# Design review: a minibinder for a Shewanella glycoside hydrolase

The target is a glycoside hydrolase family protein from Shewanella, or possibly one domain of it.

Target sequence: MAANVITLLNLEEGRKLKPYYCKEGFPTIGIGFRIGPKGAPLEHYTFELNDRTCNAWLASLVDELTEKTYRHPLINAAMCNCNHARQAVLLSMAYQMGLTGLGHFKQMLTAIADNRWTDAGHAMLDSLWALQTPERAERHCKQMVSGQWLKEYGGDYVG

Starting minibinder, 86 residues: MATRRVKLNEAEIRELIAELRDSDPEYASFLERALSWKKRKGKHIRLLVAEVDEDGDVSFFAEDNDGELHPMPRSGAAADRILARA

Predicted starting complex, target first:
């Protein structure tokens, strides 16, 4: 299992190779890929994904998201000061909350841009995001602070 | 490039919580906990803010009593309810 953002997002978001209804009632496939209008019959979606296609679709979405981070000055400054493991955390948070939502983690982003990794971790855990998804937030905090890929994401770091 | 914000005060947040108990009970429970978040430290949530960007994507924030915005994960059910009110 290779340590990369695709591995990370598969763990955090889950993956399904057949069409399903997400919690909001939208036909969905893969890693939260919305494929139709709310309530549309799943029998209309007669295709499935294989692992390679699912990963390629996710990679395309991540590339698009990464390009958007360059347009947000504070996020871009943080991204430019991150290795791939730390960038994956930022991209994962943007995937979960949107780019605008990530942009409001001003204390975290500023700390990252200043090489203040412990401060960044504290800001991450002192949030409504951590209140809602505490285990995801703890994993991301460990990876952001250490700059290393967690074992859960295919790396060696246990924390 | 117009973005739109819809703001809900505490009473409206509690109405939203009640509406979500069937469609997204976990998010309803989270909103209840958010209203109590850090209350012992004198911090409480005044507003839930839903921001719609130019692509139609919705981002959620909570505004506390000091005016600070705290990002939150999204809920499609909550977004539907909030936007229907606007």
């Amino acid at each position: 299992m290779a340590a990369n953002v695709i591995t990370l997002l598969n763990l955090e978001e889950g993956r399904k190779l057949k069409p399903y209804y997400c919690k909001e009632g939208f036909p969905t496939i893969g890693i939260g890929f919305r494929i139709g209008p709310k309530g549309a019959p799943l029998e209309h979606y007669t295709f499935e994904l294989n692992d390679r296609t699912c990963n390629a679709w996710l990679a395309s979405l991540v590339d698009e998201l990464t390009e958007k981070t360059y347009r947000h000055p504070l996020i871009n400054a943080a991204m430019c000061n991150c290795n791939h493991a730390r960038q994956a955390v930022l991209l994962s948070m943007a995937y979960q909350m949107g780019l605008t939502g990530l942009g409001h983690f001003k204390q975290m982003l500023t700390a990252i841009a200043d090489n203040r990794w412990t401060d960044a971790g504290h800001a991450m855990l002192d949030s409504l995001w951590a209140l809602q998804t505490p285990e995801r937030a703890e994993r991301h905090c460990k990876q952001m602070v250490s700059g290393q890929w967690l074992k859960e994401y295919g790396g060696d770091y246990v924390g | 490039m117009a973005t739109r914000r819809v703001k809900l005060n505490e009473a409206e947040i509690r109405e939203l919580i009640a509406e979500l108990r069937d469609s997204d009970p976990e998010y309803a429970s989270f909103l209840e906990r958010a209203l109590s978040w850090k209350k012992r430290k004198g911090k409480h949530i005044r507003l839930l803010v839903a921001e719609v960007d130019e692509d139609g994507d919705v981002s959620f924030f909570a505004e506390d009593n000091d005016g600070e915005l705290h990002p939150m994960p999204r809920s499609g059910a909550a977004a539907d309810r909030i936007l229907a009110r606007a």

The site spans target helix residues Q96, M97, T100, G101 and H104, a helical stretch from L128 to Q132, and loops carrying the charged K23, E24, R34 and D126. All structures and binding outcomes here come from computation, not measurement. Each variant is built on the incumbent, the best design so far, and compared with it. Swaps always name binder residues.

## 1. M72V

Binder M72 sits in a loop and rests against target L128. The M72V variant is predicted to be a better binder than the starting design, and becomes the incumbent.

Valine keeps the L128 contact, although binder D24 loses its salt bridge to target K23 and binder P73 leaves target Q96. A compact, branched side chain may fit against the leucine with less flexibility to give up than methionine has.

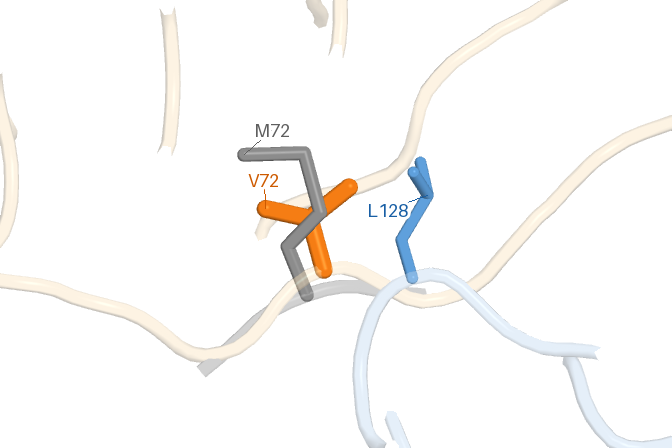
M72V beside target L128, with the old side chain gray, the new one orange and the target blue. Each close-up shows one of several predicted models, with close polar atoms joined by dashes; some don't hold up in repeat predictions, and the text doesn't count them.

## 2. D57E

Binder D57, on strand 3, only grazes target K68. Predicted affinity following D57E turns out essentially unchanged, and the incumbent stays.

The longer acid finds no lasting partner, which suggests a peripheral position. The bridge from binder D24 to target K23 returns without evident benefit.

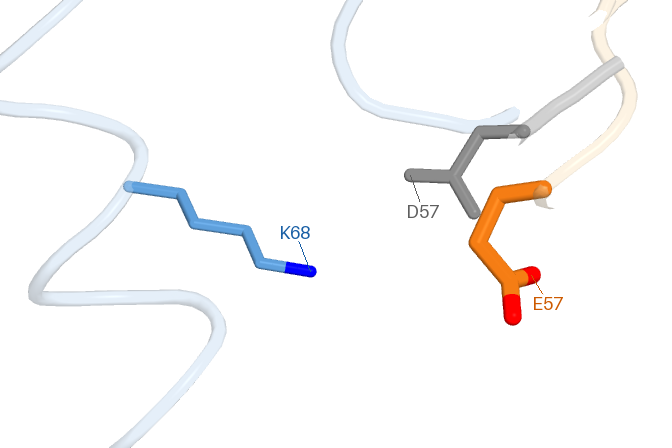
D57E shown with target K68.

## 3. W37H/V72F/G76P

Binder loop residue W37 covers target S127, L128 and L131, while V72 meets the same leucine, L128. In binder helix 3, the G76 backbone hydrogen-bonds to target E24. The binder bearing W37H/V72F/G76P is predicted to stick less well than the incumbent and is dropped.

Histidine reaches only L131, phenylalanine still meets L128, and proline loses the E24 bond. Binder R33 and K38 also lose their links to target L131 and D126. Thinner coverage of this patch is a plausible cause, though no swap is isolated.

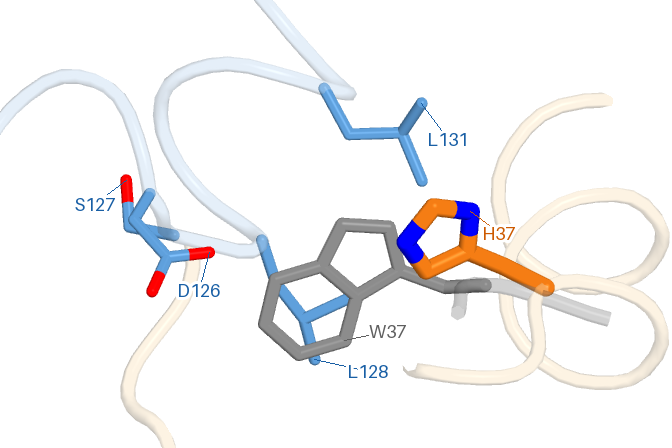
W37H with target D126, S127, L128 and L131.

## 4. P73A/A77T

Binder loop residue P73 lies against target W129 and Q132, and A77 in helix 3 brushes target E24. Between the incumbent and P73A/A77T, the better predicted binder is the variant, so both swaps carry forward.

A73 contacts target Q96 and makes a backbone hydrogen bond to Q132, while T77 settles against E24. Replacing proline frees a backbone amide and relaxes the loop, which may allow the new bond.

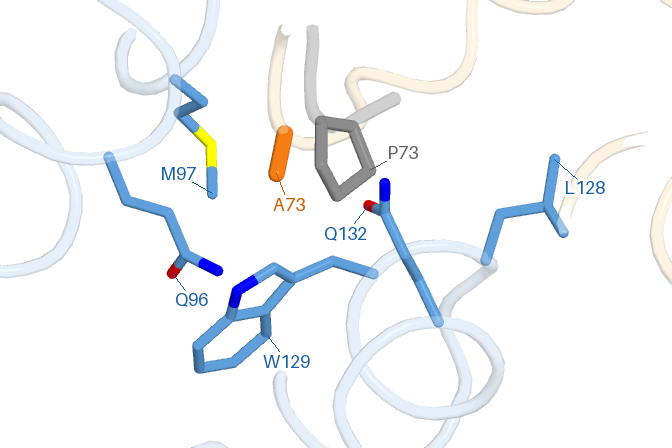
P73A among target Q96, M97, L128, W129 and Q132.

## 5. F30L/G76K/D80Q

Binder F30, in helix 2, contacts target L128 and Q132. In helix 3, G76 skims target E24 and D80 forms a salt bridge with the target's K38. F30L/G76K/D80Q is modelled as a far worse binder than the incumbent and is discarded.

No reliable bound structure emerges. A lost aromatic ring, a neutralized acid or added positive charge near the target's lysine could each contribute.

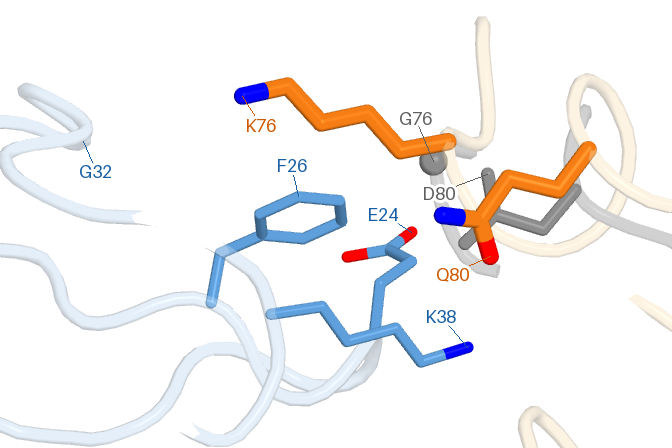
D80Q and G76K with target E24, F26, G32 and K38.

## 6. W37N/A73R/T77D

Binder W37 spans target S127, L128 and L131, binder A73 engages target Q96 and Q132, and binder T77 leans on target E24. Computed affinity following W37N/A73R/T77D turns out far lower, so the incumbent stands.

The binder's placement becomes too uncertain to read contacts. Possible reasons are that asparagine cannot replace tryptophan's broad surface, arginine crowds a space that suits alanine, and aspartate repels E24.

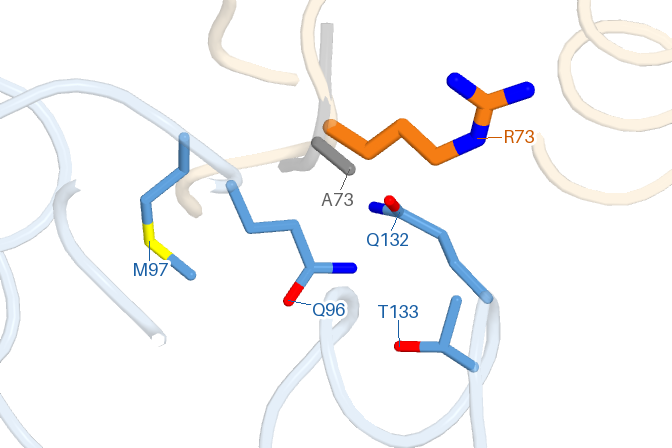
A73R with target Q96, M97, Q132 and T133.

## 7. D24E/F30I/F61Y

Binder loop residue D24 pairs with target K23, and binder F30 meets target L128 and Q132. On strand 3, F61 lies over target T100, G101 and H104. The binder bearing D24E/F30I/F61Y is expected to stick far worse than the incumbent and is set aside.

There is no dependable complex to inspect. The swaps look conservative, but together they may spoil the fit by altering a salt bridge's reach and the shapes of nonpolar contacts.

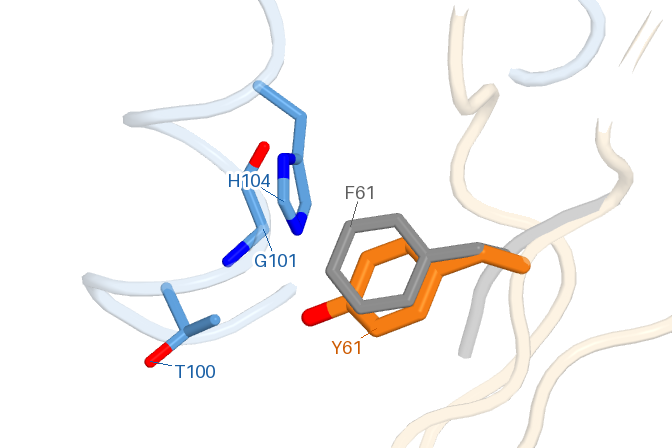
F61Y with target T100, G101 and H104.

## 8. E26S/A34H/P71M

In binder helix 2, E26 bridges to target K23 and A34 touches target L128. On strand 4, P71 nestles among target M97, G101, H104 and F105. Of the incumbent and E26S/A34H/P71M, the better predicted binder is the incumbent, by a wide margin.

The variant has no well-defined position on the target. Larger side chains at 34 and 71 may overfill close-fitting spots, and serine gives up a charge pair.

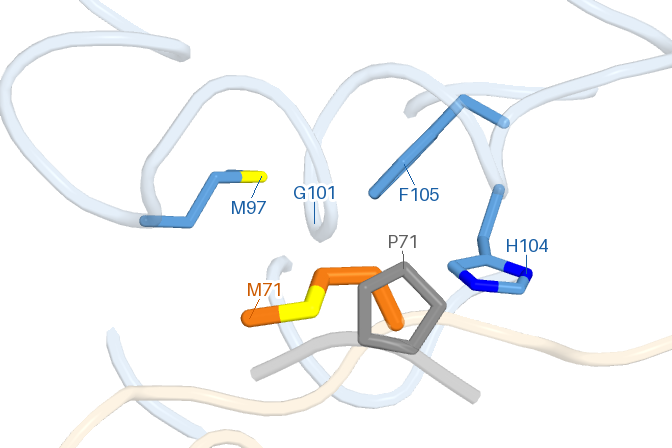
P71M among target M97, G101, H104 and F105.

## 9. S59I/R74P/G76E

Binder S59, on strand 3, lightly contacts target M97, G98, T100 and G101. Binder loop residue R74 hydrogen-bonds to the target's Y95 backbone and rests on M97, while binder G76 grazes target E24. S59I/R74P/G76E is predicted to be a better binder than the incumbent and replaces it.

I59 sits against T100, P74 only brushes target Q96 and M97, and E76 lies against E24 despite their like charges. Binder K38 regains its bridge to target D126. Added contact surface and a stiffer loop may outweigh the lost hydrogen bond, but the contributions cannot be separated.

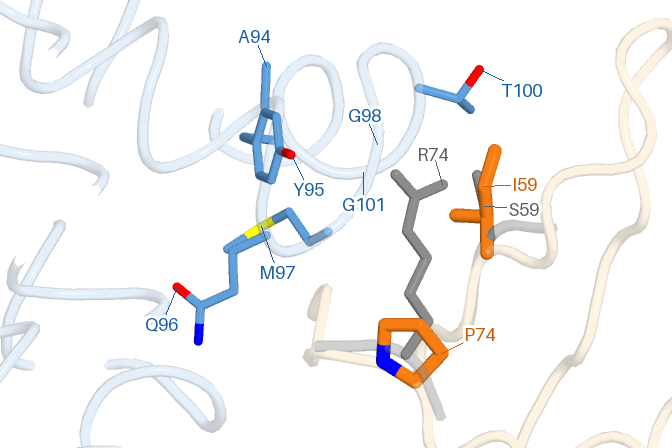
R74P and S59I with target A94 through G98, T100 and G101.

## 10. I59A/H70N/V72I

Binder I59 contacts target T100, while H70 on strand 4 and nearby V72 both meet target L128. Modelled affinity following I59A/H70N/V72I turns out about the same, and the swaps are not adopted.

N70 and I72 both keep L128. A59 gives up T100, but binder F61 picks up target T100 and G101, and binder F30 reaches target L131. These shifts may offset one another.

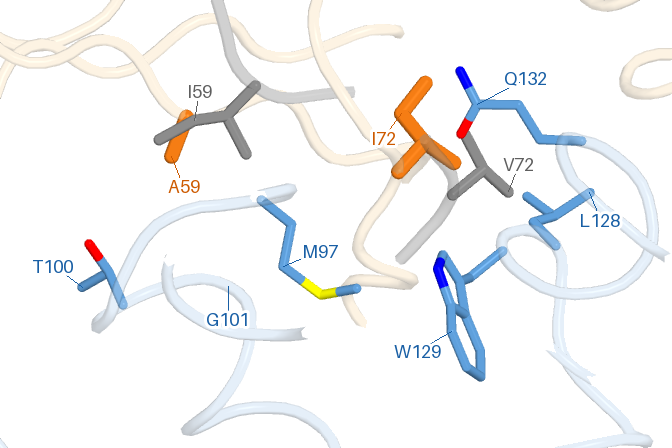
V72I and I59A with target M97, T100, G101, L128, W129 and Q132.

## 11. R33Q/K38R/E51V

Binder R33, in helix 2, hydrogen-bonds to the target's L131 backbone. Binder loop residue K38 pairs with target D126, and E51 on strand 2 just reaches target T100. The binder bearing R33Q/K38R/E51V is predicted to stick far worse than the incumbent, which stays.

R38 keeps the salt bridge and adds a bond to the D126 backbone. Q33 loses the L131 bond, and V51 has no stable contact. That makes positions 33 and 51 the likelier causes, although the contacts hardly explain so large a drop.

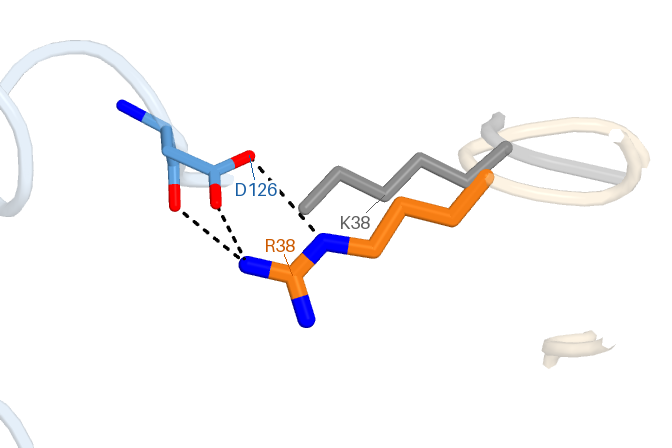
K38R beside target D126.

## 12. D24E/A34E/T77G

Binder D24 bridges to target K23, binder A34 skims target L128 and L131, and the binder's T77 backbone bonds to target E24. Between the incumbent and D24E/A34E/T77G, the incumbent is computed to be much the better binder.

No trustworthy docking arrangement results. Glutamate at 34 would put charge beside the target's leucines, glycine may loosen helix 3, and the longer acid at binder position 24 may also contribute.

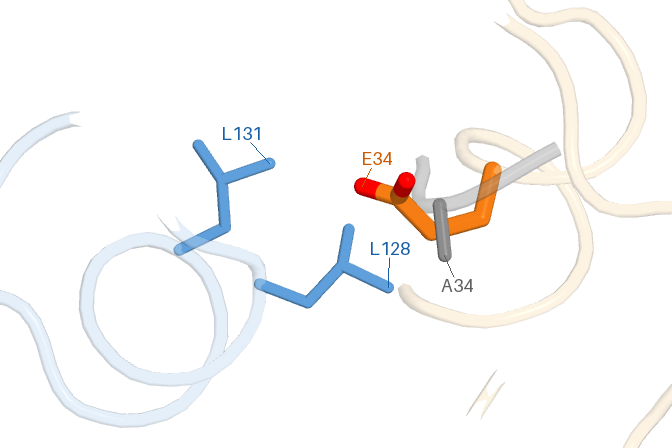
A34E with target L128 and L131.

## 13. S23Q/I59A/F61S

Binder S23, in helix 1, has no persistent target contact. On strand 3, I59 meets target T100 and F61 meets target H104. S23Q/I59A/F61S is modelled as a better binder than the incumbent, and all three swaps carry forward.

Q23 stays off the interface, A59 still contacts T100, and S61 only grazes H104. Binder E51 now rests on T100 and hydrogen-bonds to H104, and binder A34 regains target L128. Smaller side chains on strand 3 plausibly make room for the glutamate from strand 2.

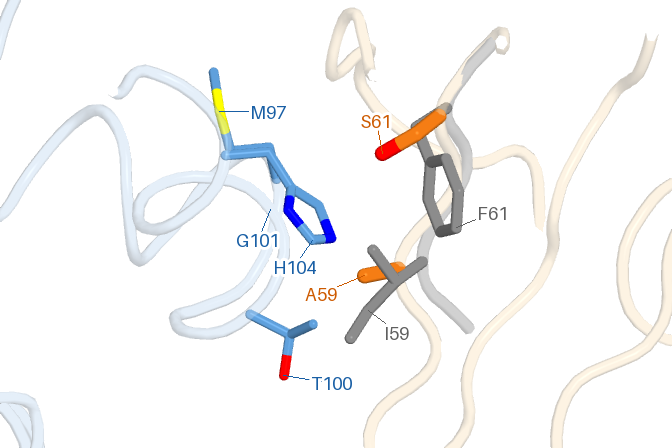
I59A and F61S with target M97, T100, G101 and H104.

## 14. F30N/S61T/E76W

Binder F30 lies against target Q132, and binder S61 brushes target H104. Binder E76 contacts target E24, bonds to it through the backbone and forms a salt bridge with target R34. Predicted affinity following F30N/S61T/E76W turns out far lower, and the variant is dropped.

N30 and T61 keep similar contacts. W76 lies against target C22 and R34 without the polar links, and binder E51 loses target T100 and H104. The missing hydrogen bonds and charge pair may account for the decline.

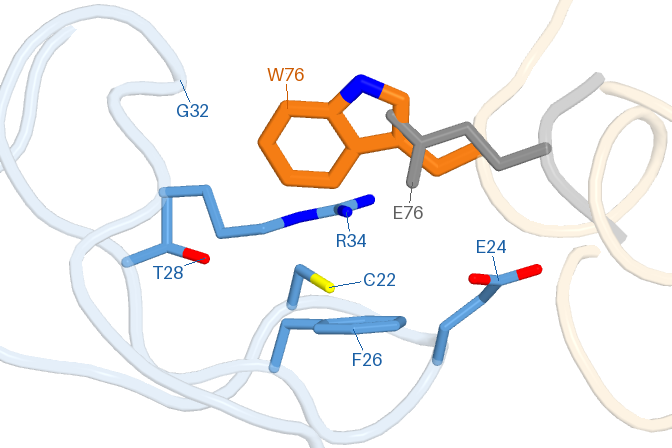
E76W with target C22, E24, F26, T28, G32 and R34.

## 15. E51F/L69E

Binder E51 touches target T100 and hydrogen-bonds to target H104, which binder L69 also contacts from strand 4. The binder bearing E51F/L69E is expected to stick far worse than the incumbent and is not kept.

F51 makes only slight contact with T100, while E69 stays against H104. Binder D53 gains a bond to T100, but binder A34, D55 and P71 lose target L128, K68 and M97, respectively. Phenylalanine cannot replace the hydrogen bond, and charge may suit position 69 poorly.

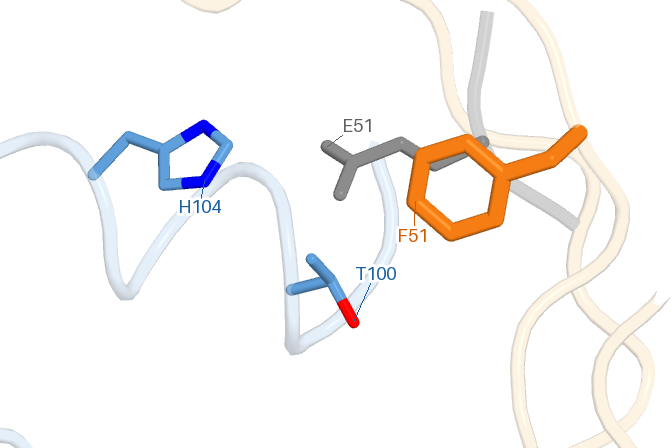
E51F with target T100 and H104.

## 16. V72I

Binder V72 rests against target L128. Of the incumbent and V72I, neither is predicted to be clearly the better binder, so valine stays.

Isoleucine holds the same contact, and binder F30 adds target L131. As in variant 10, the position seems to accept an extra carbon without profiting from it.

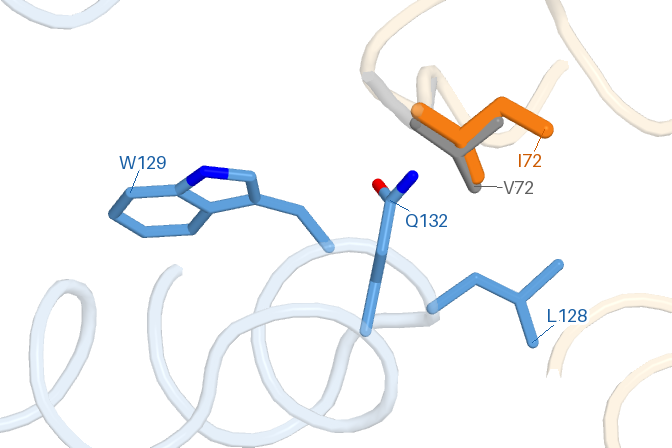
V72I with target L128, W129 and Q132.

## 17. T77A

Binder T77 hydrogen-bonds through its backbone to target E24. The T77A variant is computed to be about as good a binder as the incumbent, which is retained.

Alanine only skims E24, so that bond appears dispensable here. This reversal hints that P73A mattered more in variant 4, though the surrounding residues have since changed.

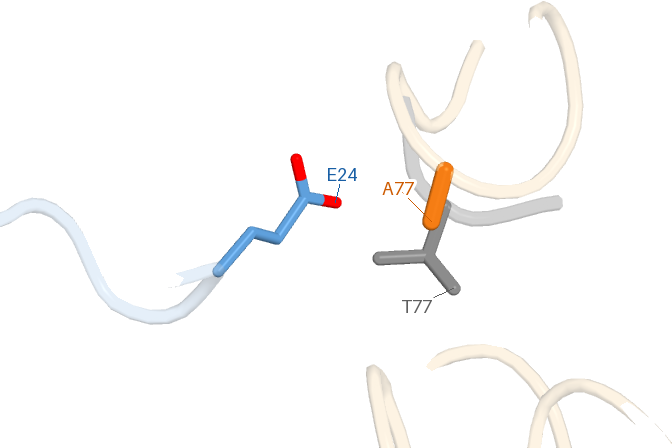
T77A beside target E24.

## 18. D24E/P71K

Binder D24 pairs with target K23 close to the like-charged target E24, and binder P71 sits among target M97, G101, H104 and F105. Predicted affinity following D24E/P71K turns out far lower, leaving the incumbent in place.

No convincing bound arrangement is found. Lysine would push a long, charged chain into a largely nonpolar hollow. However, every variant containing D24E fares similarly, so P71K cannot take sole blame.

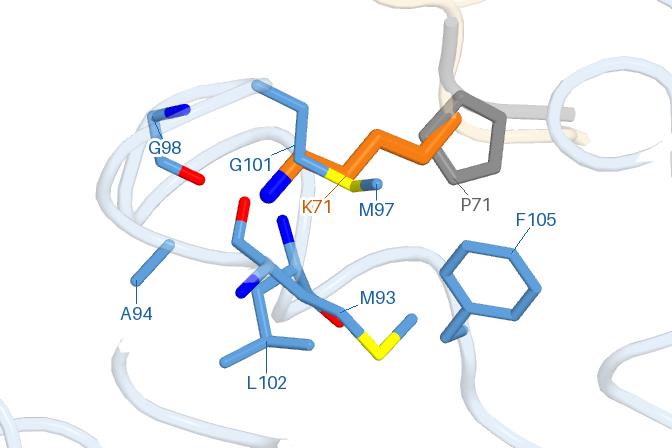
P71K laid onto the incumbent's pose, with target M93, A94, M97, G98, G101, L102 and F105.

## What the predictions favor

The best design is variant 13, which carries S23Q/I59A/F61S/M72V/P73A/R74P/G76E/A77T relative to the start. It is predicted to bind far better than the starting design, and its interface is modelled with confidence.

Final sequence: MATRRVKLNEAEIRELIAELRDQDPEYASFLERALSWKKRKGKHIRLLVAEVDEDGDVAFSAEDNDGELHPVAPSETAADRILARA

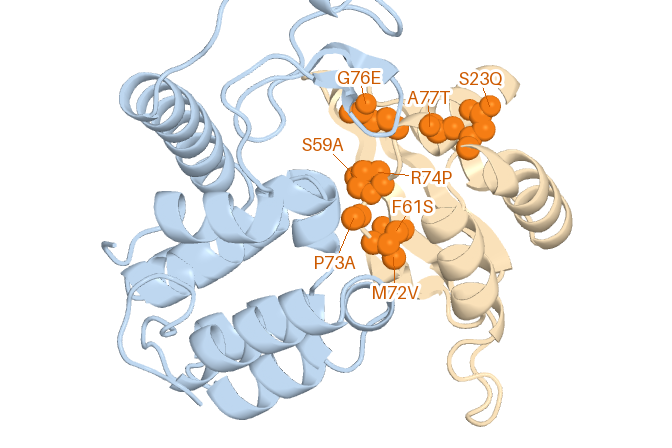
The final complex, with the target pale blue, the binder pale orange and side chains that differ from the start as orange spheres.

The predictions favor a mostly nonpolar cover over target L128, supplied by binder A34, W37, H70 and V72, with binder F30 alongside on target Q132. Position 72 has the cleanest evidence: valine beats methionine, and isoleucine does about as well. Compact residues suit the neighboring stretch, where binder P71 fills the hollow by target M97 and F105, A73 offers its backbone to target Q132, and P74 rests on M97.

Near target T100 and H104, the favored arrangement has small binder residues at 59 and 61, a hydrogen-bonding glutamate at 51 and leucine at 69. Around the edge, binder D24, K38, D55 and E76 pair with target K23, D126, K68 and R34, respectively, and binder R33 bonds to the target's L131 backbone. The single swaps D57E and T77A make little predicted difference.

The predictions disfavor variants that put bulky or charged residues at binder positions 34, 71 or 73, shrink the aromatics at 30 or 37, lengthen D24, or replace E51 or E76 with hydrophobic residues. Each of these cautions rests on combined swaps, so the individual costs remain inferences.